# Nanobody variants against a multiubiquitin domain-containing protein

The target was a multiubiquitin domain-containing protein from Actinomycetota, possibly a single domain of it.

Target sequence: MENEKPGKGNDKPGSPGGGNGPKPVTIFVNTIAHQVAKDDISYEDVVHLAYPEGHGGQNPGYTVLYERANGNKAGSLGPGQSVKAKDGMIFDVTPTNLS

Starting nanobody, numbered sequentially along the chain: QVQLVESGGGLVQAGGSLRLSCAVSGRTSSITAVGWFRQAPGKEREFVATILVKLRITLYADSVKGRFTISRDTAKNMVFLQMNSLKIEDTALYYCAVFAFEKNFPRDEGVGYNYWGQGTQVTVSS

All structures and binding outcomes here came from computed predictions, not from measurements.

Variant 1. The mutation p.Leu52Phe replaced a CDR2 leucine that rested against the target's helical residues His48 and Leu49. The variant was predicted to be far less able to bind than the starting design, which remained the baseline. No reliable binding pose emerged, possibly because a rigid aromatic ring could not fit where the leucine met the helix.

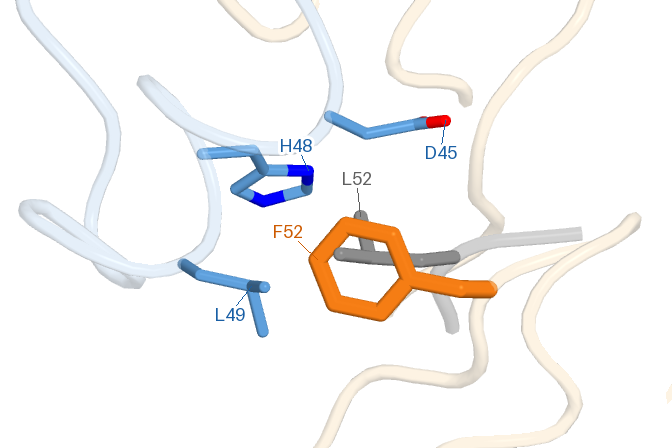
Binder p.Leu52Phe near target Asp45, His48 and Leu49, with the old side chain gray, the new one orange and target residues blue. Here and below, any dashes link polar atoms that lie close in one sampled model; a bond that most other predictions lack is treated as absent in the text.

Variant 2. This variant paired p.Thr32Arg in CDR1 with p.Asp108Ile in CDR3. Thr32 had grazed target Asp45, and Asp108 had no stable contact. Predicted affinity came out about even with the baseline, and neither mutation was kept. Arg32 hydrogen-bonded to target Ser42 and Ile108 brushed target Asn59, but binder Leu55 lost its backbone hydrogen bond to target Ala37. Gains and losses may have cancelled.

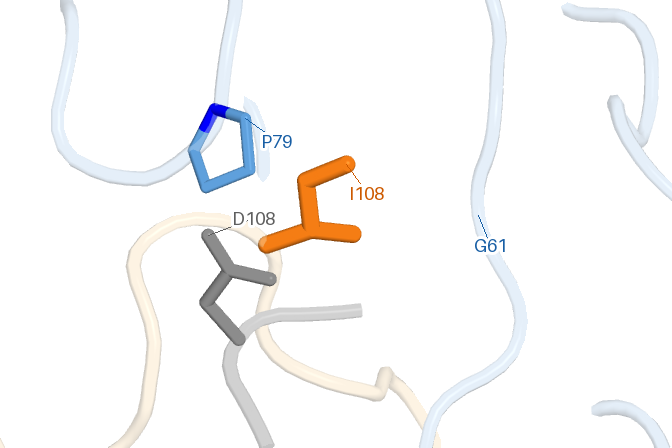
Binder p.Asp108Ile with target Gly61 and Pro79.

Variant 3. Two CDR3 mutations, p.Glu109Gly and p.Gly112Arg, came together. Glu109 had lightly touched target Asn59, and the Gly112 backbone had hydrogen-bonded to target His48. The pair strengthened the predicted association and entered the baseline. Gly109 made a backbone hydrogen bond to target Tyr43, Arg112 lay against target Asn59 and bonded to it through the backbone, and binder Val111 took over the bond to His48. CDR3 seemed better anchored, though neither mutation could be credited alone.

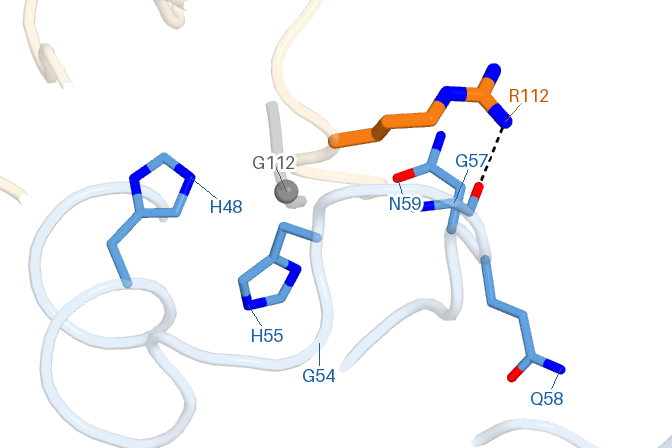
Binder p.Gly112Arg with target His48, His55, Gly57 and Asn59.

Variant 4. In CDR2, p.Ile57Thr replaced an isoleucine that lay against target His34, Val36 and Leu49. The mutation rendered the binder far more potent in the prediction and was carried forward. Thr57 kept the Val36 contact and hydrogen-bonded to the backbone of target Gln35. Threonine is branched like isoleucine but carries a hydroxyl, which probably suited a strand offering both nonpolar surface and a backbone partner.

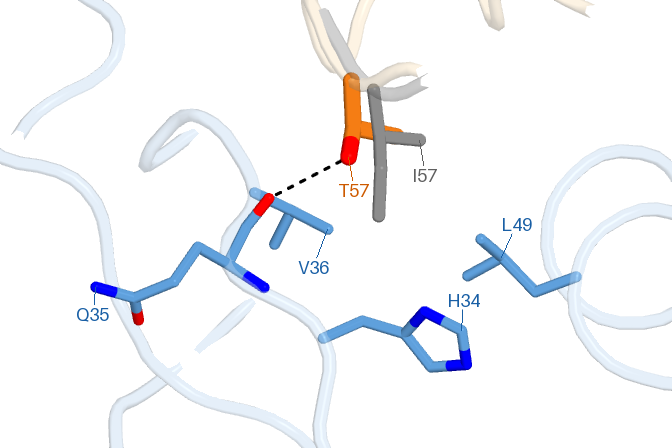
Binder p.Ile57Thr with target His34, Gln35, Val36 and Leu49.

Variant 5. The mutation p.Leu55Trp altered a CDR2 leucine that nestled among target Val36, Ile41 and Asp45 and shared a backbone hydrogen bond with target Ala37. Interaction was expected to be strongly disfavoured, and the baseline stood. Trp55 reached the same residues but lost the hydrogen bond, while binder Lys54 gained a salt bridge to target Asp39. The bulky indole probably pushed the two backbones out of alignment, at a cost the salt bridge did not repay.

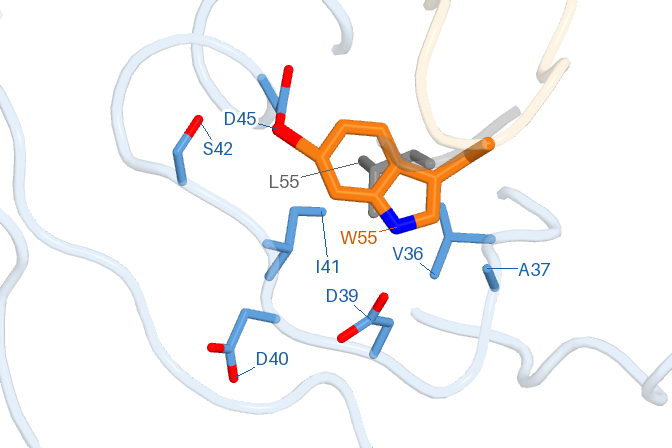
Binder p.Leu55Trp with target Val36, Ala37, Ile41 and Asp45.

Variant 6. In CDR3, p.Phe99Asp removed a ring that leaned on target Glu44 and His48. The variant was computed to be less able to bind and was dropped. Asp99 hydrogen-bonded to His48, but the pose moved, and binder Val111 and Arg112 lost their hydrogen bonds to target His48, Gly57 and Asn59. A small carboxylate near the acidic Glu44 was probably a poor substitute for a broad nonpolar face.

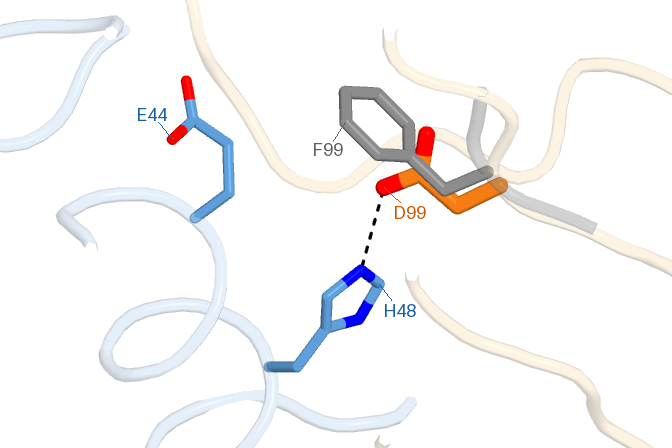
Binder p.Phe99Asp with target Glu44 and His48.

Variant 7. The mutation p.Thr57Asn exchanged the CDR2 threonine that bonded to the target's Gln35 backbone and touched its Val36. Predicted affinity came out behind the baseline, so threonine stayed. Asn57 preserved both interactions and also reached target Leu49, so the contacts did not explain the decline. Threonine's branched shape and methyl group may have fitted better than a more polar amide.

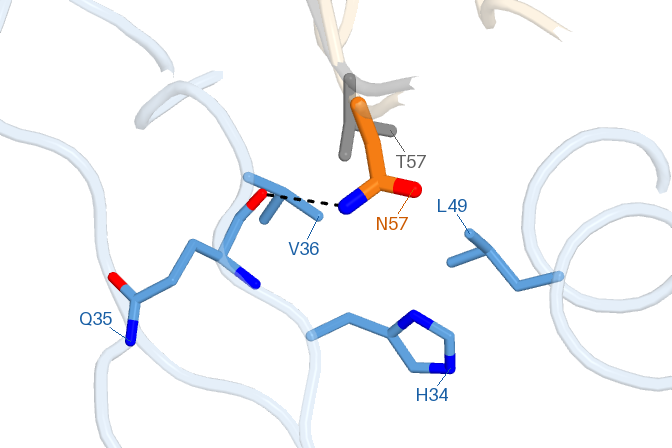
Binder p.Thr57Asn with target Gln35, Val36 and Leu49.

Variant 8. With p.Leu55Pro, proline replaced the CDR2 leucine that contacted target Val36, Ile41 and Asp45 and paired with the Ala37 backbone. The mutation greatly weakened the predicted association and was not kept. The model found no dependable pose. Proline lacks an amide hydrogen and constrains the chain, so it may have disrupted the backbone pairing as well as the packing.

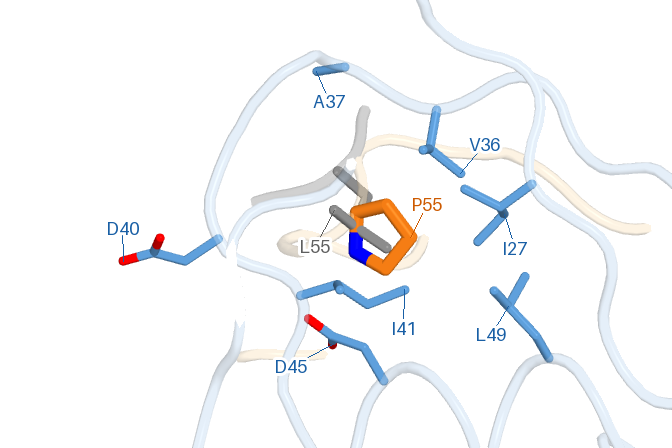
Binder p.Leu55Pro overlaid on the baseline pose, with target Val36, Ala37, Ile41 and Asp45.

Variant 9. At the same position, p.Leu55Gly removed the side chain that met target Val36, Ile41 and Asp45. It rendered the binder far less potent in the prediction, and leucine was retained. No trustworthy pose was obtained. Glycine can still form backbone hydrogen bonds, which suggested that the leucine side chain itself mattered, by covering the nonpolar patch or steadying the loop.

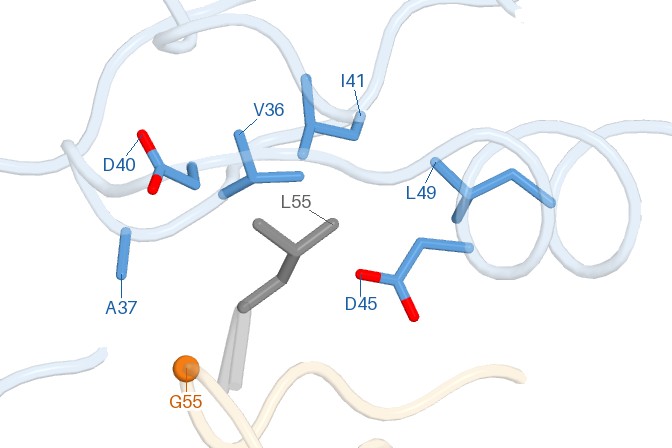
Binder p.Leu55Gly overlaid on the baseline pose, with target Val36, Ala37, Ile41 and Asp45.

Variant 10. This variant combined p.Thr50Leu in CDR2 with p.Lys103Arg in CDR3, where neither old residue had a lasting target contact. Interaction was predicted to be heavily disfavoured, and the baseline was unchanged. Leu50 met target His48, and Arg103 hydrogen-bonded to the backbone of target Gly80. However, the binder shifted, separating its Phe99 from target Glu44 and breaking the bond from its Gly109 to target Tyr43. The new contacts apparently came at the expense of established ones.

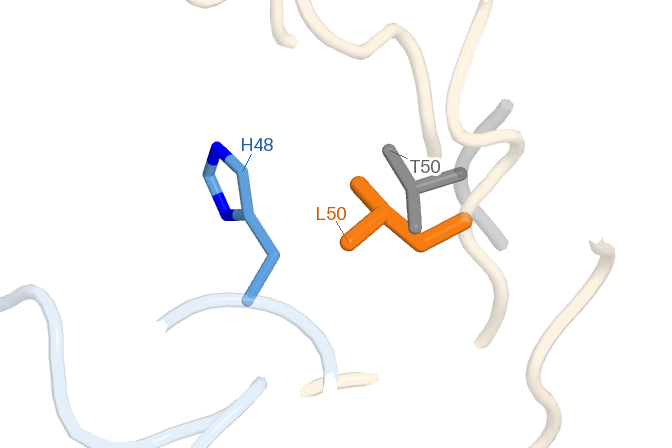
Binder p.Thr50Leu with target His48.

Variant 11. Here p.Thr50Leu was made alone, again replacing a CDR2 threonine with no consistent target contact. The variant was predicted to be better able to bind and became the baseline. Leu50 settled against target His48 and Pro52, and binder Tyr113 gained a His48 contact while binder Leu52 gave one up. The longer nonpolar side chain probably filled space that threonine could not reach. This pointed to Arg103, at least alongside Leu50, as the liability in variant 10.

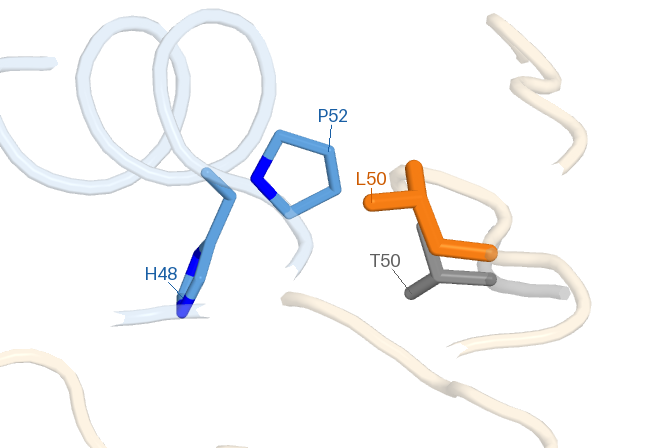
Binder p.Thr50Leu with target His48 and Pro52.

Variant 12. The mutations p.Thr32Ala in CDR1 and p.Phe101Ile in CDR3 were made together. Thr32 had only skimmed target Asp45, whereas Phe101 had lain against target Glu44 and Gly80. Computed affinity fell far behind the baseline, and both were discarded. No convincing pose remained. Losing the Phe101 ring was the likelier cause, given its fuller contact, but the mutations were not separated.

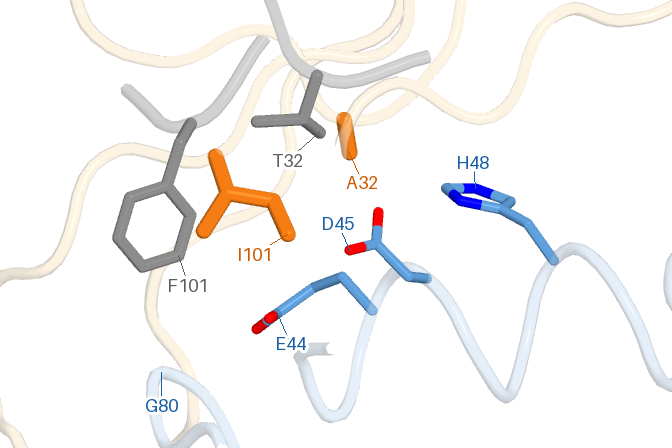
Binder p.Phe101Ile and p.Thr32Ala overlaid on the baseline pose, with target Glu44, Asp45, His48 and Gly80.

Variant 13. The pair p.Leu50Thr and p.Arg112Gly restored two starting residues. Leu50 had touched target His48 and Pro52, and Arg112 had hydrogen-bonded to the target loop at Gly57 and Asn59. The pair sharply weakened the predicted association and was not adopted. Neither restored residue held a stable contact. The decline exceeded the gain from Leu50 in variant 11, suggesting that Arg112 also contributed.

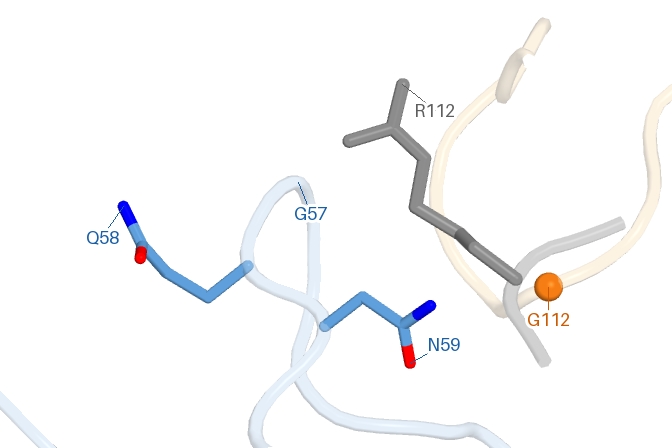
Binder p.Arg112Gly with target Gly57, Gln58 and Asn59.

Variant 14. In CDR3, p.Asp108Tyr replaced an aspartate that only brushed target Asn59 and Gly61. It rendered the binder much less potent in the model, so the baseline held. Tyr108 rested on Asn59, but neighbouring Gly109 lost its hydrogen bond to target Tyr43, and binder Leu55 lost contact with target Asp39. Since isoleucine had been tolerated in variant 2, ring bulk seemed a likelier problem than the loss of charge.

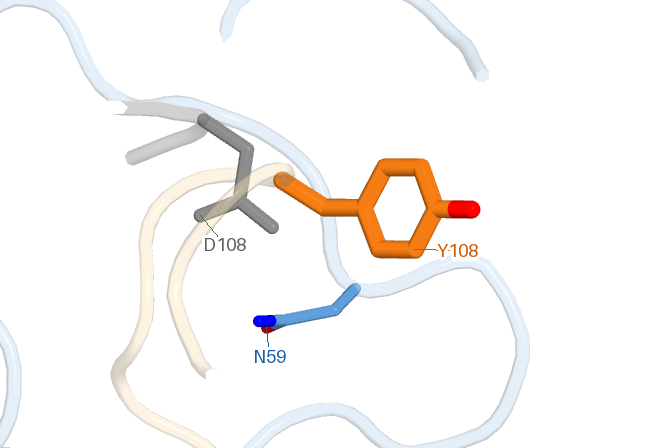
Binder p.Asp108Tyr with target Asn59.

Variant 15. This variant joined p.Thr57Asn in CDR2 to p.Gly109Met in CDR3. Thr57 had bonded to the target's Gln35 backbone and touched Val36, while Gly109 had bonded to target Tyr43. Interaction was expected to be strongly disfavoured, and neither mutation was kept. Both hydrogen bonds disappeared, leaving Asn57 on Val36 and Met109 grazing target Asn59. Asn57 alone had cost less in variant 7, on an earlier baseline, hinting that position 109 benefited from glycine's small size or flexibility.

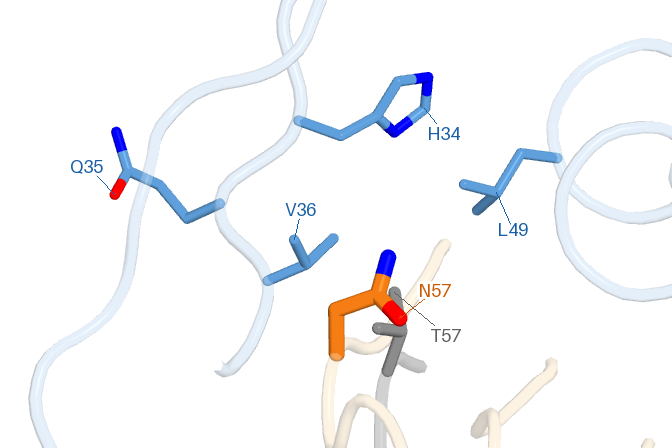
Binder p.Thr57Asn with target Gln35, Val36 and Leu49.

Variant 16. Both p.Pro106Ile and p.Arg112Lys lay in CDR3. Pro106 had marginal contact with target Pro79 and Gly80, and Arg112 had held target Gly57 and Asn59. The variant was predicted to be less able to bind and was set aside. Ile106 packed against Pro79, but Lys112 merely skimmed Gly57 and lost the hydrogen bonds. Positive charge alone seemed unable to replace arginine's guanidinium group, although losing the rigid proline may also have mattered.

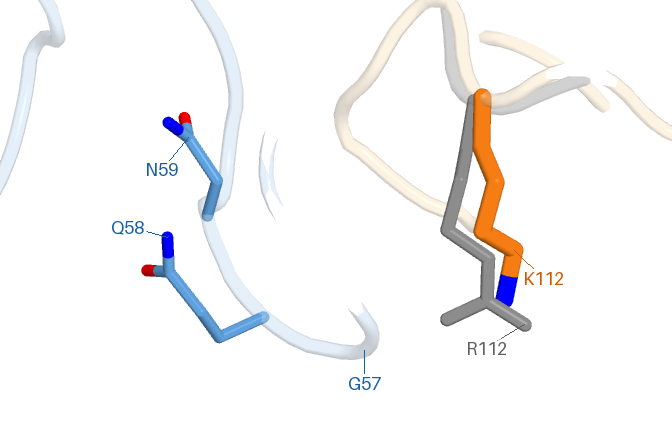
Binder p.Arg112Lys with target Gly57, Gln58 and Asn59.

Variant 17. In CDR2, p.Leu55Ser accompanied p.Thr57Ile. Leu55 had contacted target Val36, Asp39, Ile41 and Asp45 and paired with Ala37, while Thr57 had engaged target Gln35 and Val36. Predicted affinity came out far behind, leaving the baseline in place. No credible pose was found. Serine offered little nonpolar surface and isoleucine had no hydroxyl, so both attachments to the target strand probably suffered.

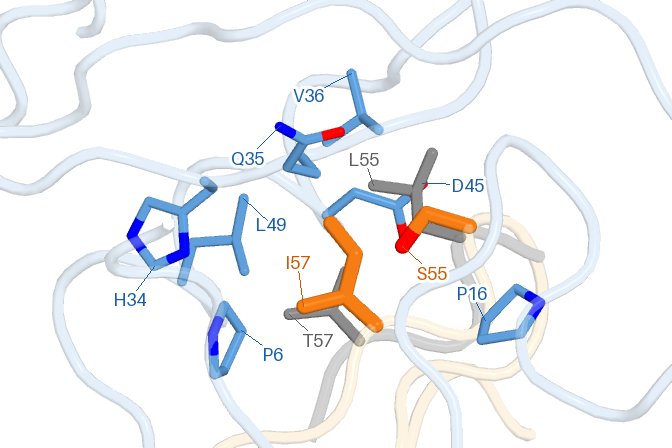
Binder p.Leu55Ser and p.Thr57Ile with target Gln35, Val36, Asp45 and Leu49.

The best design overall was variant 11, carrying p.Thr50Leu, p.Ile57Thr, p.Glu109Gly and p.Gly112Arg. It had a confidently modelled interface and was predicted to bind far better than the starting nanobody.

Final sequence: QVQLVESGGGLVQAGGSLRLSCAVSGRTSSITAVGWFRQAPGKEREFVALILVKLRTTLYADSVKGRFTISRDTAKNMVFLQMNSLKIEDTALYYCAVFAFEKNFPRDGGVRYNYWGQGTQVTVSS

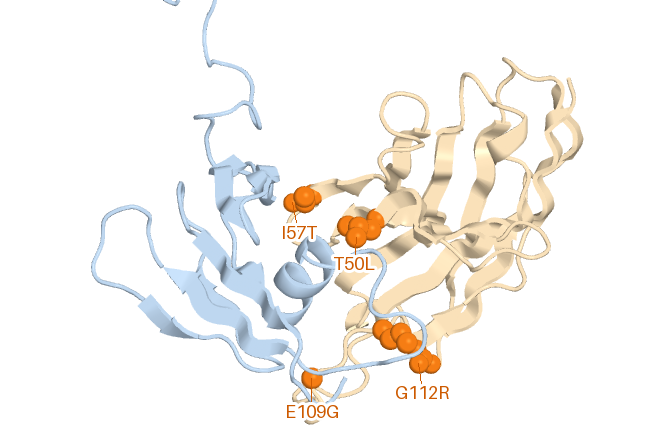
The whole final complex, with the target pale blue, the binder pale orange and side chains that differ from the start as orange spheres.

Along the target's strand from His34 to Ala37, the predictions favoured backbone hydrogen bonds supported by compact side chains. Binder position 55 did best with leucine, which covered target Val36 and Ile41 while pairing with Ala37. Position 57 did best with threonine, which bonded to target Gln35 and touched Val36.

Around the target helix containing Glu44, His48 and Leu49, they favoured nonpolar cover: leucine at binder positions 50 and 52, phenylalanine at 99 and probably phenylalanine at 101. In CDR3 they favoured Gly109 together with Arg112, an arrangement that placed hydrogen bonds on target Tyr43, His48, Gly57 and Asn59.

The predictions argued against aromatic bulk at binder positions 52, 55 and 108, glycine or proline at 55, aspartate at 99, and Arg103 alongside Leu50. New contacts generally did not pay when they displaced the backbone hydrogen bonds holding CDR2 and CDR3 to the target.